The target was an Ead/Ea22-like family protein from Symmachiella dynata.

Target sequence: MTSVKDTSAAHSPGPWNTWDYEDPDYPEVFIEDDNGYRVAYVDREVEDVNRANADARLIAAAPELLEIAEIHLAQCLKRIDYECEHLEDFWSEEGEQALTKLTTEAERIKELLAEINS

Starting binder sequence: SIDLENKTFADLGQMLLDKVRAQAIKENGTPEPNLEQMIEGARILREMVEDFFVKGLSLREVYDKYLAQ

Here is the predicted structure of the unmutated complex.
Amino acid sequence: MTSVKDTSAAHSPGPWNTWDYEDPDYPEVFIEDDNGYRVAYVDREVEDVNRANADARLIAAAPELLEIAEIHLAQCLKRIDYECEHLEDFWSEEGEQALTKLTTEAERIKELLAEINS
Amino acid sequence: SIDLENKTFADLGQMLLDKVRAQAIKENGTPEPNLEQMIEGARILREMVEDFFVKGLSLREVYDKYLAQ
Repeated sequence: MTSVKDTSAAHSPGPWNTWDYEDPDYPEVFIEDDNGYRVAYVDREVEDVNRANADARLIAAAPELLEIAEIHLAQCLKRIDYECEHLEDFWSEEGEQALTKLTTEAERIKELLAEINS
Repeated sequence: SIDLENKTFADLGQMLLDKVRAQAIKENGTPEPNLEQMIEGARILREMVEDFFVKGLSLREVYDKYLAQ
């Protein structure tokens, strides 16, 4: 073993998918992980069934949104490195503002990821 | 010691830039850094970014390492 399984995310592995029995006795919509284990459910015996269904789709999208956030953070860090390199050549207020924006955005993503992976 | 609870990494970046300007005023008589000062400031900033975002040092650890001096 060269990989450490404890470095994997603690949450259920993606992709997640919605599942519906299509049976009045089981009105919920379920969210299941890639192994078929239930992650969550959304009750549809509510006034706004369309909202319940949309919530279920959003919940099922969580692993993919998380991956997009991770990719975006990596892209921010690449852009920050580029902007730092440009400060060496030309120190400008525009460069400082770009770095402030990028580092603020990257830090927000980092904080979200840390919360999810705590 | 400085209170970092309400500070962000961008705030630390600005503190570094303020130090670079202060040094430029002291050494050059103007807030515009010369080439050597720009290179050193950018080098430090890149190290701060690496330590915080990649290596996972805390905001306190980054401040203590680069700015508390």

Every structure and binding outcome here was predicted by computation, with no laboratory measurement behind it.

The first step was L17H, in helix 1 of the binder, and predicted affinity was lower. The leucine had rested against the target's W91 and E96, and with histidine the binder could not be placed reliably. A polar ring was probably a poor substitute for a greasy side chain beside that tryptophan. The starting design remained the parent sequence, the best so far and the basis for the next mutation.

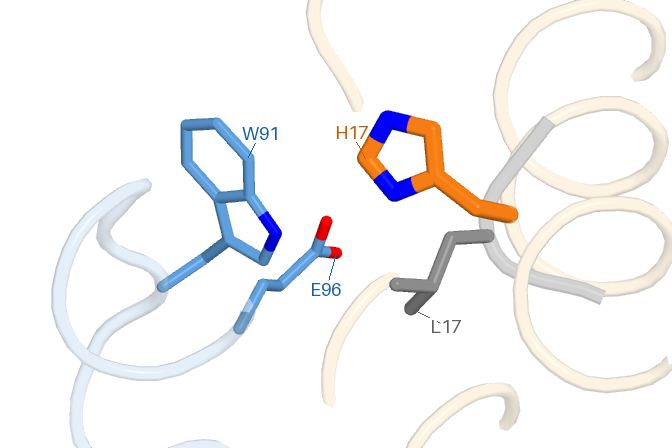
L17H beside target W91 and E96, with the old side chain in gray, the new one in orange and target residues in blue. These views use one predicted model apiece and draw its polar contacts as dashes; a bond that most other predictions lack is treated as absent in the text.

A42V, in helix 2, left predicted affinity about the same. Alanine had touched the target's E88, and the larger valine reached C84 and L87 as well. Elsewhere, however, binder L17 lost target E96 and binder P33 lost target W91. The gains and losses may have cancelled, and the alanine stayed.

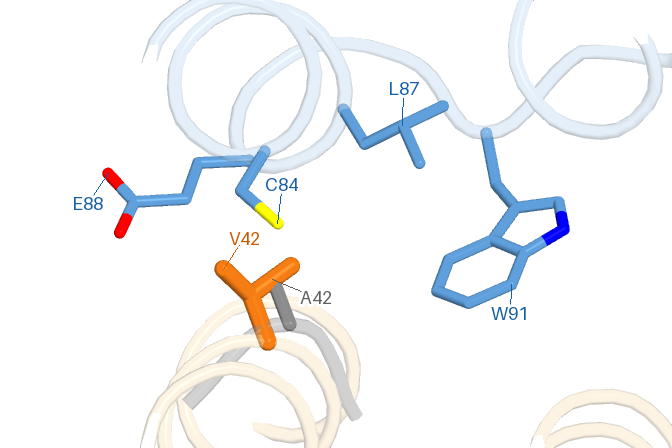
A42V with target C84, L87, E88 and W91.

With F9R, in helix 1, predicted affinity was much lower. The phenylalanine had lain against the target's T103 and made a backbone hydrogen bond with E107. Arginine yielded no dependable model of the complex. Even with a glutamate nearby, a flexible, charged side chain apparently could not replace a flat, nonpolar ring.

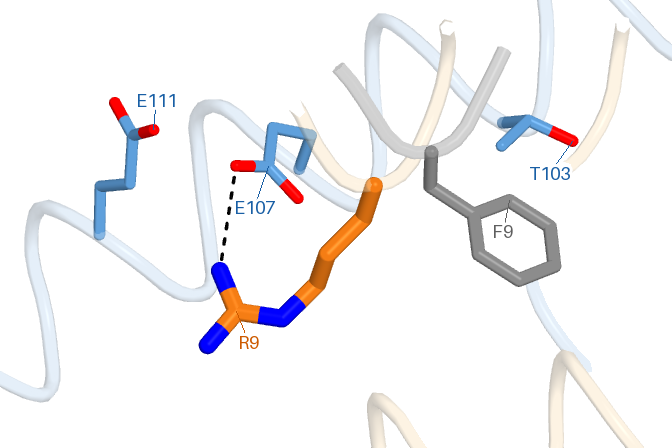
F9R near target T103, E107 and E111.

Next came F53T, in helix 2, which lowered predicted affinity. This ring had nestled among the target's L77, A106, E107 and K110, and without it the binder's placement became uncertain. Threonine was probably too short and polar to cover that patch, where even the charged residues offered hydrocarbon stems to lean on.

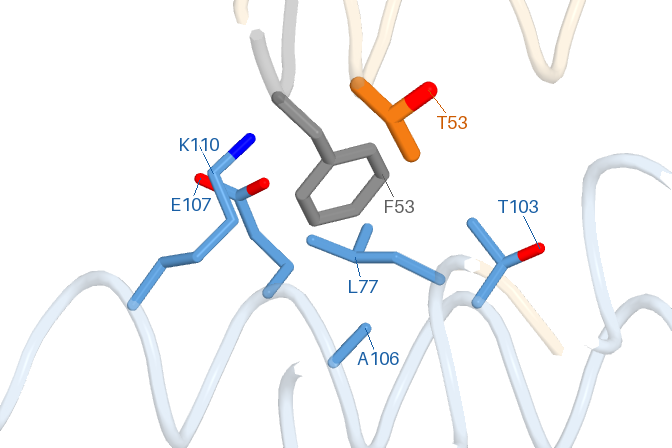
F53T among target L77, T103, A106, E107 and K110.

The mutation F9L gave a much lower predicted affinity. Where phenylalanine had met the target's T103 and E107, leucine produced no trustworthy arrangement to inspect. Since leucine is also hydrophobic, the result suggested that the size or flatness of the ring mattered too.

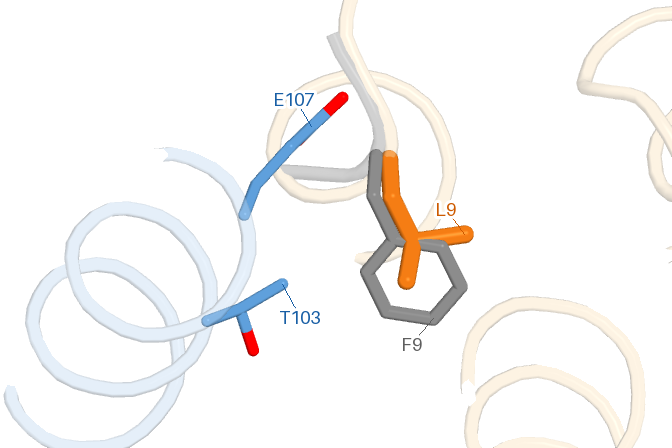
F9L beside target T103 and E107.

In helix 2, R46F sent predicted affinity far lower. The arginine had formed salt bridges with the target's D81 and E88 while leaning on C84. The variant could not be positioned with confidence, plausibly because a neutral ring had no charge to offer this acidic stretch.

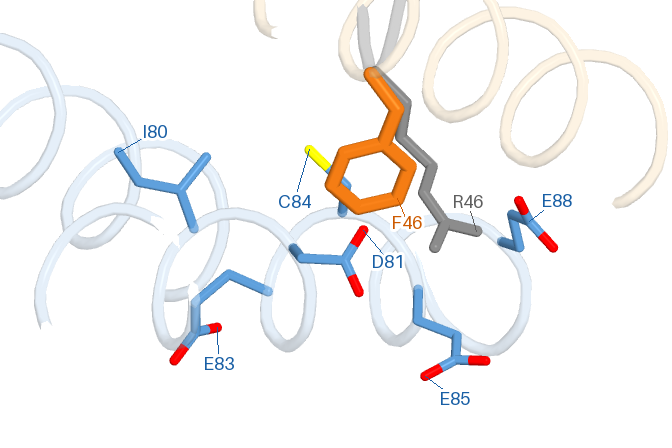
R46F laid onto the earlier design's pose, with target residues including D81, C84, E85 and E88.

The next step, M38K in helix 2, made predicted affinity much higher. Methionine had touched the target's W91, and lysine kept that contact while also reaching E88. Its long carbon chain could lie against the tryptophan much as methionine had, and its positive tip probably suited the acidic surroundings, although no salt bridge appeared for it. This variant became the parent sequence.

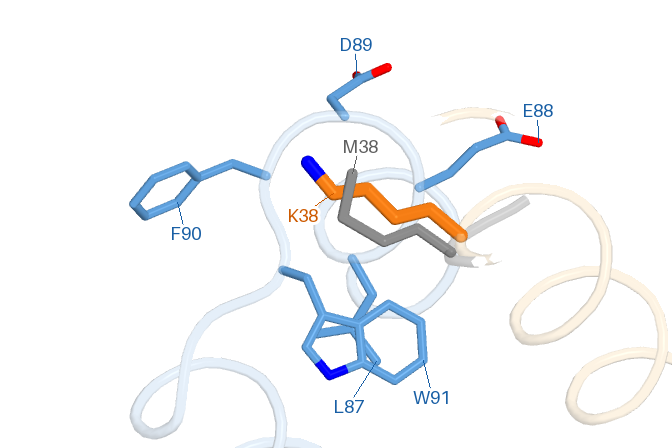
M38K with target L87, E88, D89, F90 and W91.

On that background, R46Y gave a far lower predicted affinity. In the parent sequence, the arginine made salt bridges with the target's D81 and E85 and a hydrogen bond to the D81 backbone. Tyrosine merely rested against D81 and C84. Binder K38, I39 and A42 also lost target E88, and new contacts with target F90 and W91 did not compensate. As with phenylalanine, the missing charge was the likely cause.

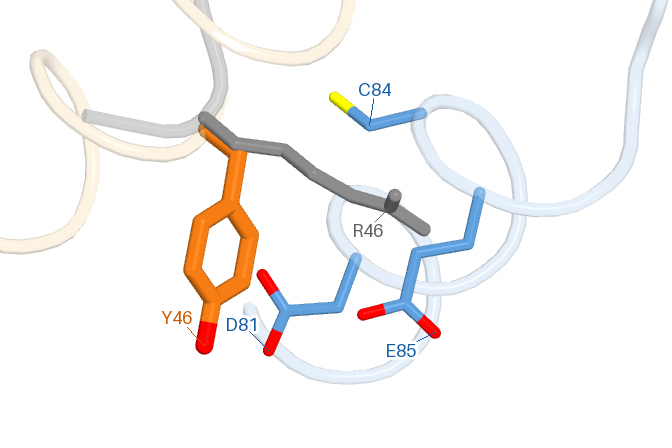
R46Y facing target D81, C84 and E85.

After F9G, predicted affinity was much lower. The backbone hydrogen bond with the target's E107 survived, but glycine had no side chain to cover T103. Binder A10 and F53 picked up contact with that threonine, yet they seemed to be no replacement for the ring. Glycine may also have loosened helix 1.

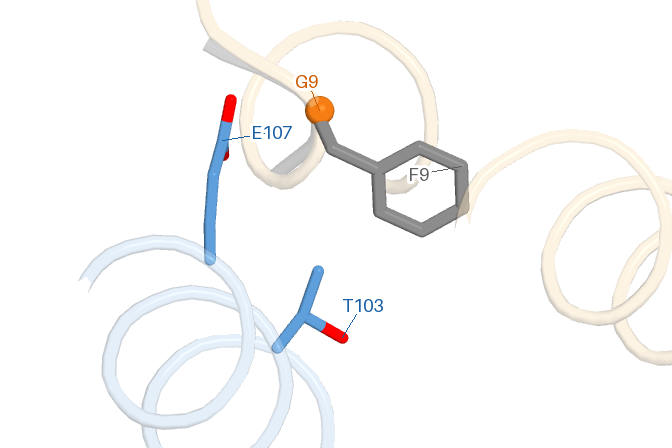
F9G next to target T103 and E107.

R21F, in helix 1, lowered predicted affinity sharply. It exchanged a salt bridge with the target's E96 for contact with W91. Binder L17 and L45 gained target F90, while binder K38, I39 and A42 came away from target E88. The added nonpolar contact was apparently worth less than the charge pair and packing that were lost.

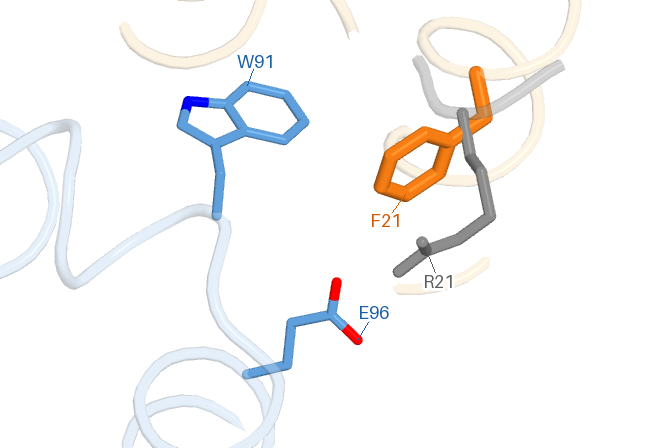
R21F with target W91 and E96.

In the binder's loop, P33K resulted in lower predicted affinity. Proline had sat against the target's W91, whereas lysine found no lasting partner. Binder V20 also lost that tryptophan, and binder K38 lost target E88. The rigid proline may have both supplied a contact and held the loop in a shape that helped nearby residues make theirs.

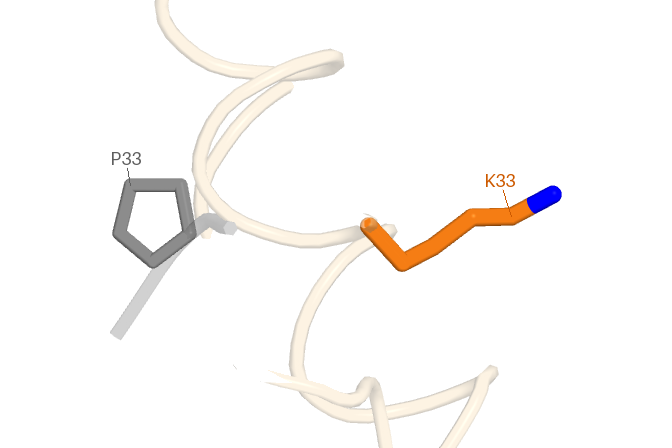
P33K, with the old binder laid onto the new pose and no target residue near enough to draw.

Then came L17Y, and predicted affinity was higher. Tyrosine kept the leucine's contacts with the target's W91 and E96, extended to F90 and L99, and hydrogen bonded to the F90 backbone. Around it, binder Q14 gained a hydrogen bond to target E96, binder K38 gained a backbone hydrogen bond with target W91, and binder I39 met target L87, while packing against target E88 was lost. Either the larger ring or the new hydrogen bonds could have accounted for the gain. The parent sequence now carried both M38K and L17Y.

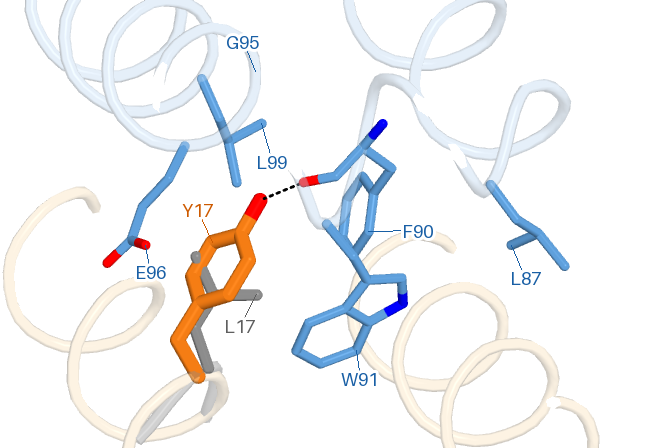
L17Y among target L87, F90, W91, G95, E96 and L99.

For V49E, in helix 2, predicted affinity came out far lower. The valine had only grazed the target's L77 and I80, yet glutamate left the complex without a reliable model. A charge was probably costly to bury beside those nonpolar residues, especially a negative one on an already acidic face. Light contact had not made this position free to vary.

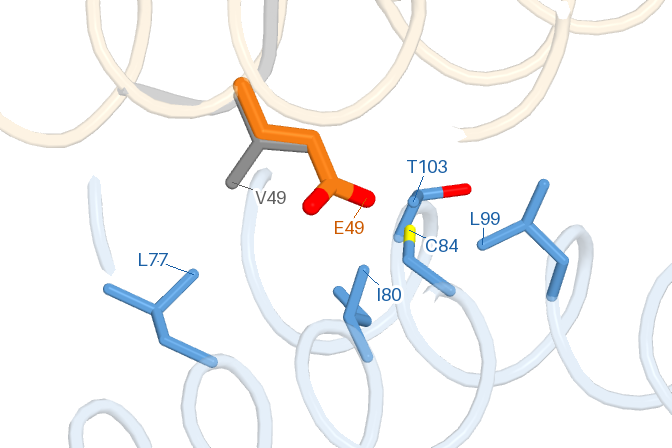
V49E laid onto the earlier design's pose, with target L77, I80, C84, L99 and T103.

L45F, a turn away on the same helix, made little difference to predicted affinity. Phenylalanine touched the target's C84, F90 and L99, just as leucine had. Binder V49 gained target I80, but binder Y17 lost target L99 and binder A42 lost target C84. The extra bulk seemed only to redistribute the packing, and leucine was retained.

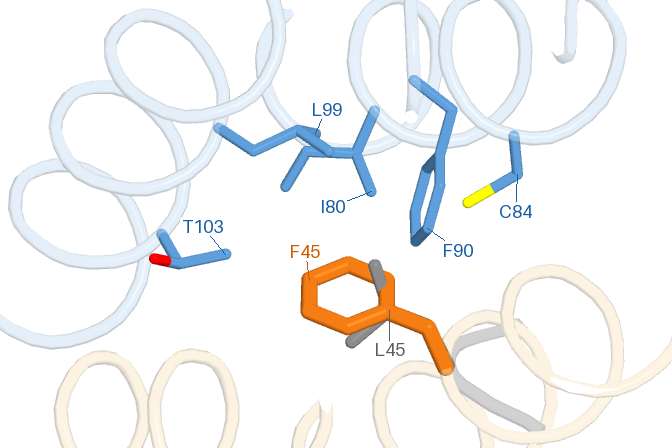
L45F with target I80, C84, F90, L99 and T103.

With F53R, predicted affinity dropped a long way. The ring had been seated among the target's L77, A106, E107 and K110, and the arginine variant had no clear binding orientation. Together with the threonine result, this suggested that the patch needed a broad nonpolar surface, which length alone could not supply.

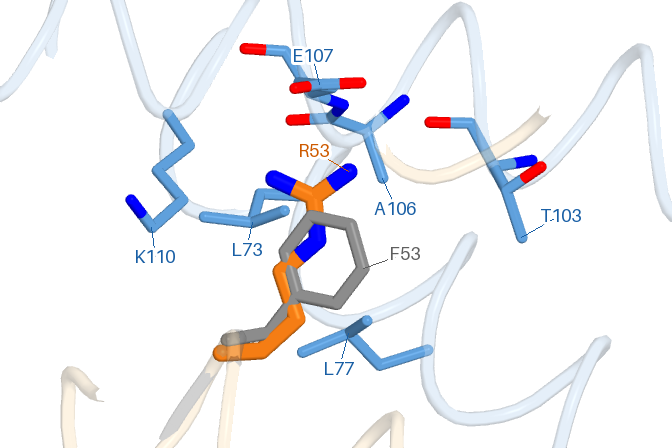
F53R laid onto the earlier design's pose, with target residues including L77, A106, E107 and K110.

The mutation R46K left predicted affinity essentially unchanged. Lysine kept the salt bridge with the target's E85, though it gave up the one with D81 and the packing against C84 and E85. Set beside the aromatic substitutions, this pointed to positive charge as the main requirement here. The parent sequence kept its arginine.

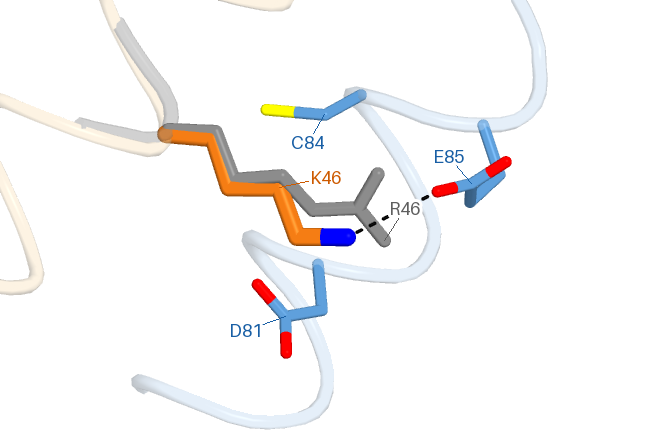
R46K facing target D81, C84 and E85.

F52L, in helix 2, brought a lower predicted affinity. Phenylalanine had lain along the target's E107 and K110, while leucine only brushed K110. The smaller side chain presumably lacked the reach to cover the stems of those residues.

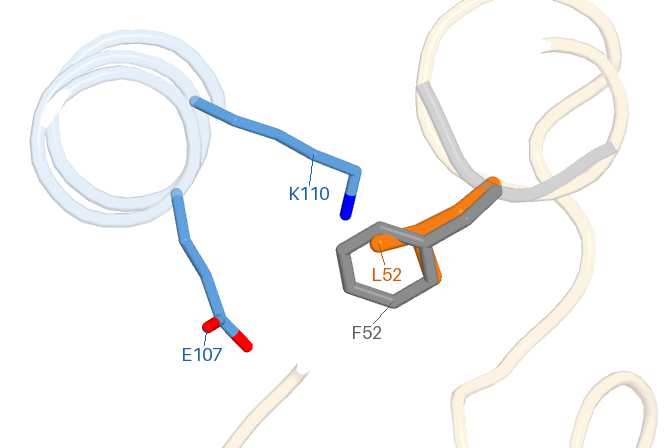
F52L beside target E107 and K110.

When Y17F removed the tyrosine's hydroxyl, predicted affinity held about level. The ring still touched the target's W91, E96 and L99, but its packing and hydrogen bond with F90 disappeared, as did the hydrogen bonds of binder Q14 and K38. Contacts with target E88 and I80 returned. The earlier gain over leucine therefore probably owed more to a large, mostly nonpolar ring than to the hydroxyl, which would also fit the result with the smaller, more polar histidine. Tyrosine stayed.

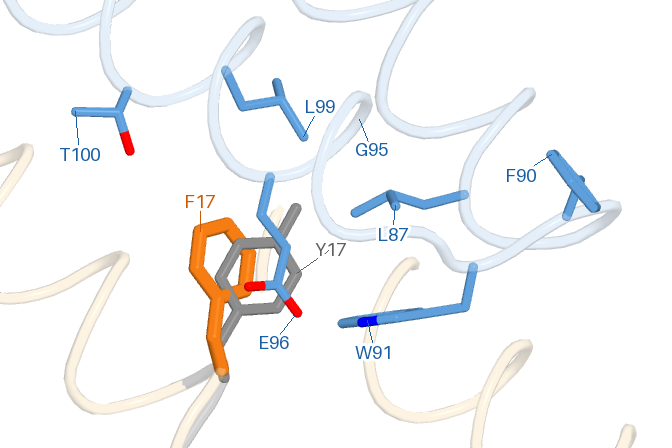
Y17F with target residues including F90, W91, E96 and L99.

Adding a hydroxyl through F9Y made predicted affinity lower. Tyrosine preserved both the packing against the target's T103 and the backbone hydrogen bond with E107, so the contacts did not explain the loss. It was milder than the losses with arginine, leucine or glycine, consistent with a preference for an aromatic ring, ideally one without a polar group.

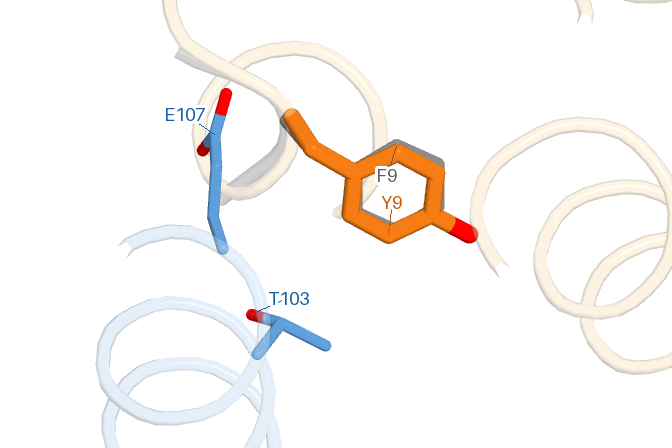
F9Y next to target T103 and E107.

The best design overall carried L17Y and M38K, with a confidently modelled interface and a much higher predicted affinity than the starting binder.

Final binder sequence: SIDLENKTFADLGQMLYDKVRAQAIKENGTPEPNLEQKIEGARILREMVEDFFVKGLSLREVYDKYLAQ

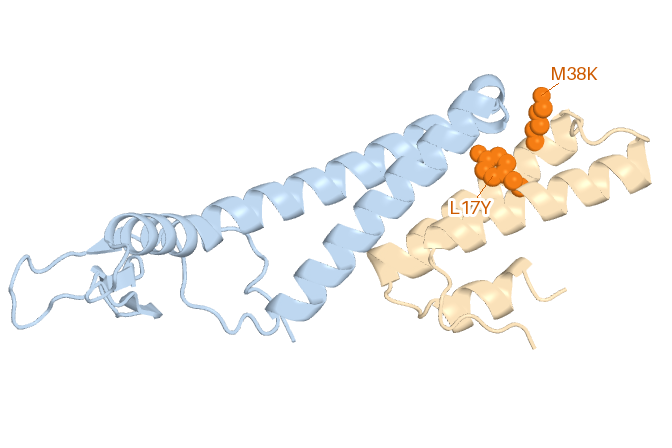
The whole final complex, with the target in pale blue, the binder in pale orange and the side chains from L17Y and M38K as orange spheres.

Taken together, the predictions favored a binder that covered the target's nonpolar patches and met its acidic residues with positive charge. Around target F90, W91 and L99, that meant tyrosine or phenylalanine at binder position 17, proline at 33 and lysine at 38, the source of the largest predicted gain. Leucine or phenylalanine served at 45, and alanine or valine at 42. Toward target L77, T103, E107 and K110, phenylalanine was preferred over every alternative tried at binder positions 9, 52 and 53. The salt bridges called for arginine at binder position 21, opposite target E96, and arginine or lysine at 46, near target D81 and E85.

The predictions argued against trading those salt bridges for aromatic rings, shrinking the phenylalanines or making them more polar, and placing histidine at binder position 17, lysine at 33 or glutamate at 49. Even on this acidic target, added positive charge was favored only at position 38, where the new side chain also preserved the packing of the one it replaced.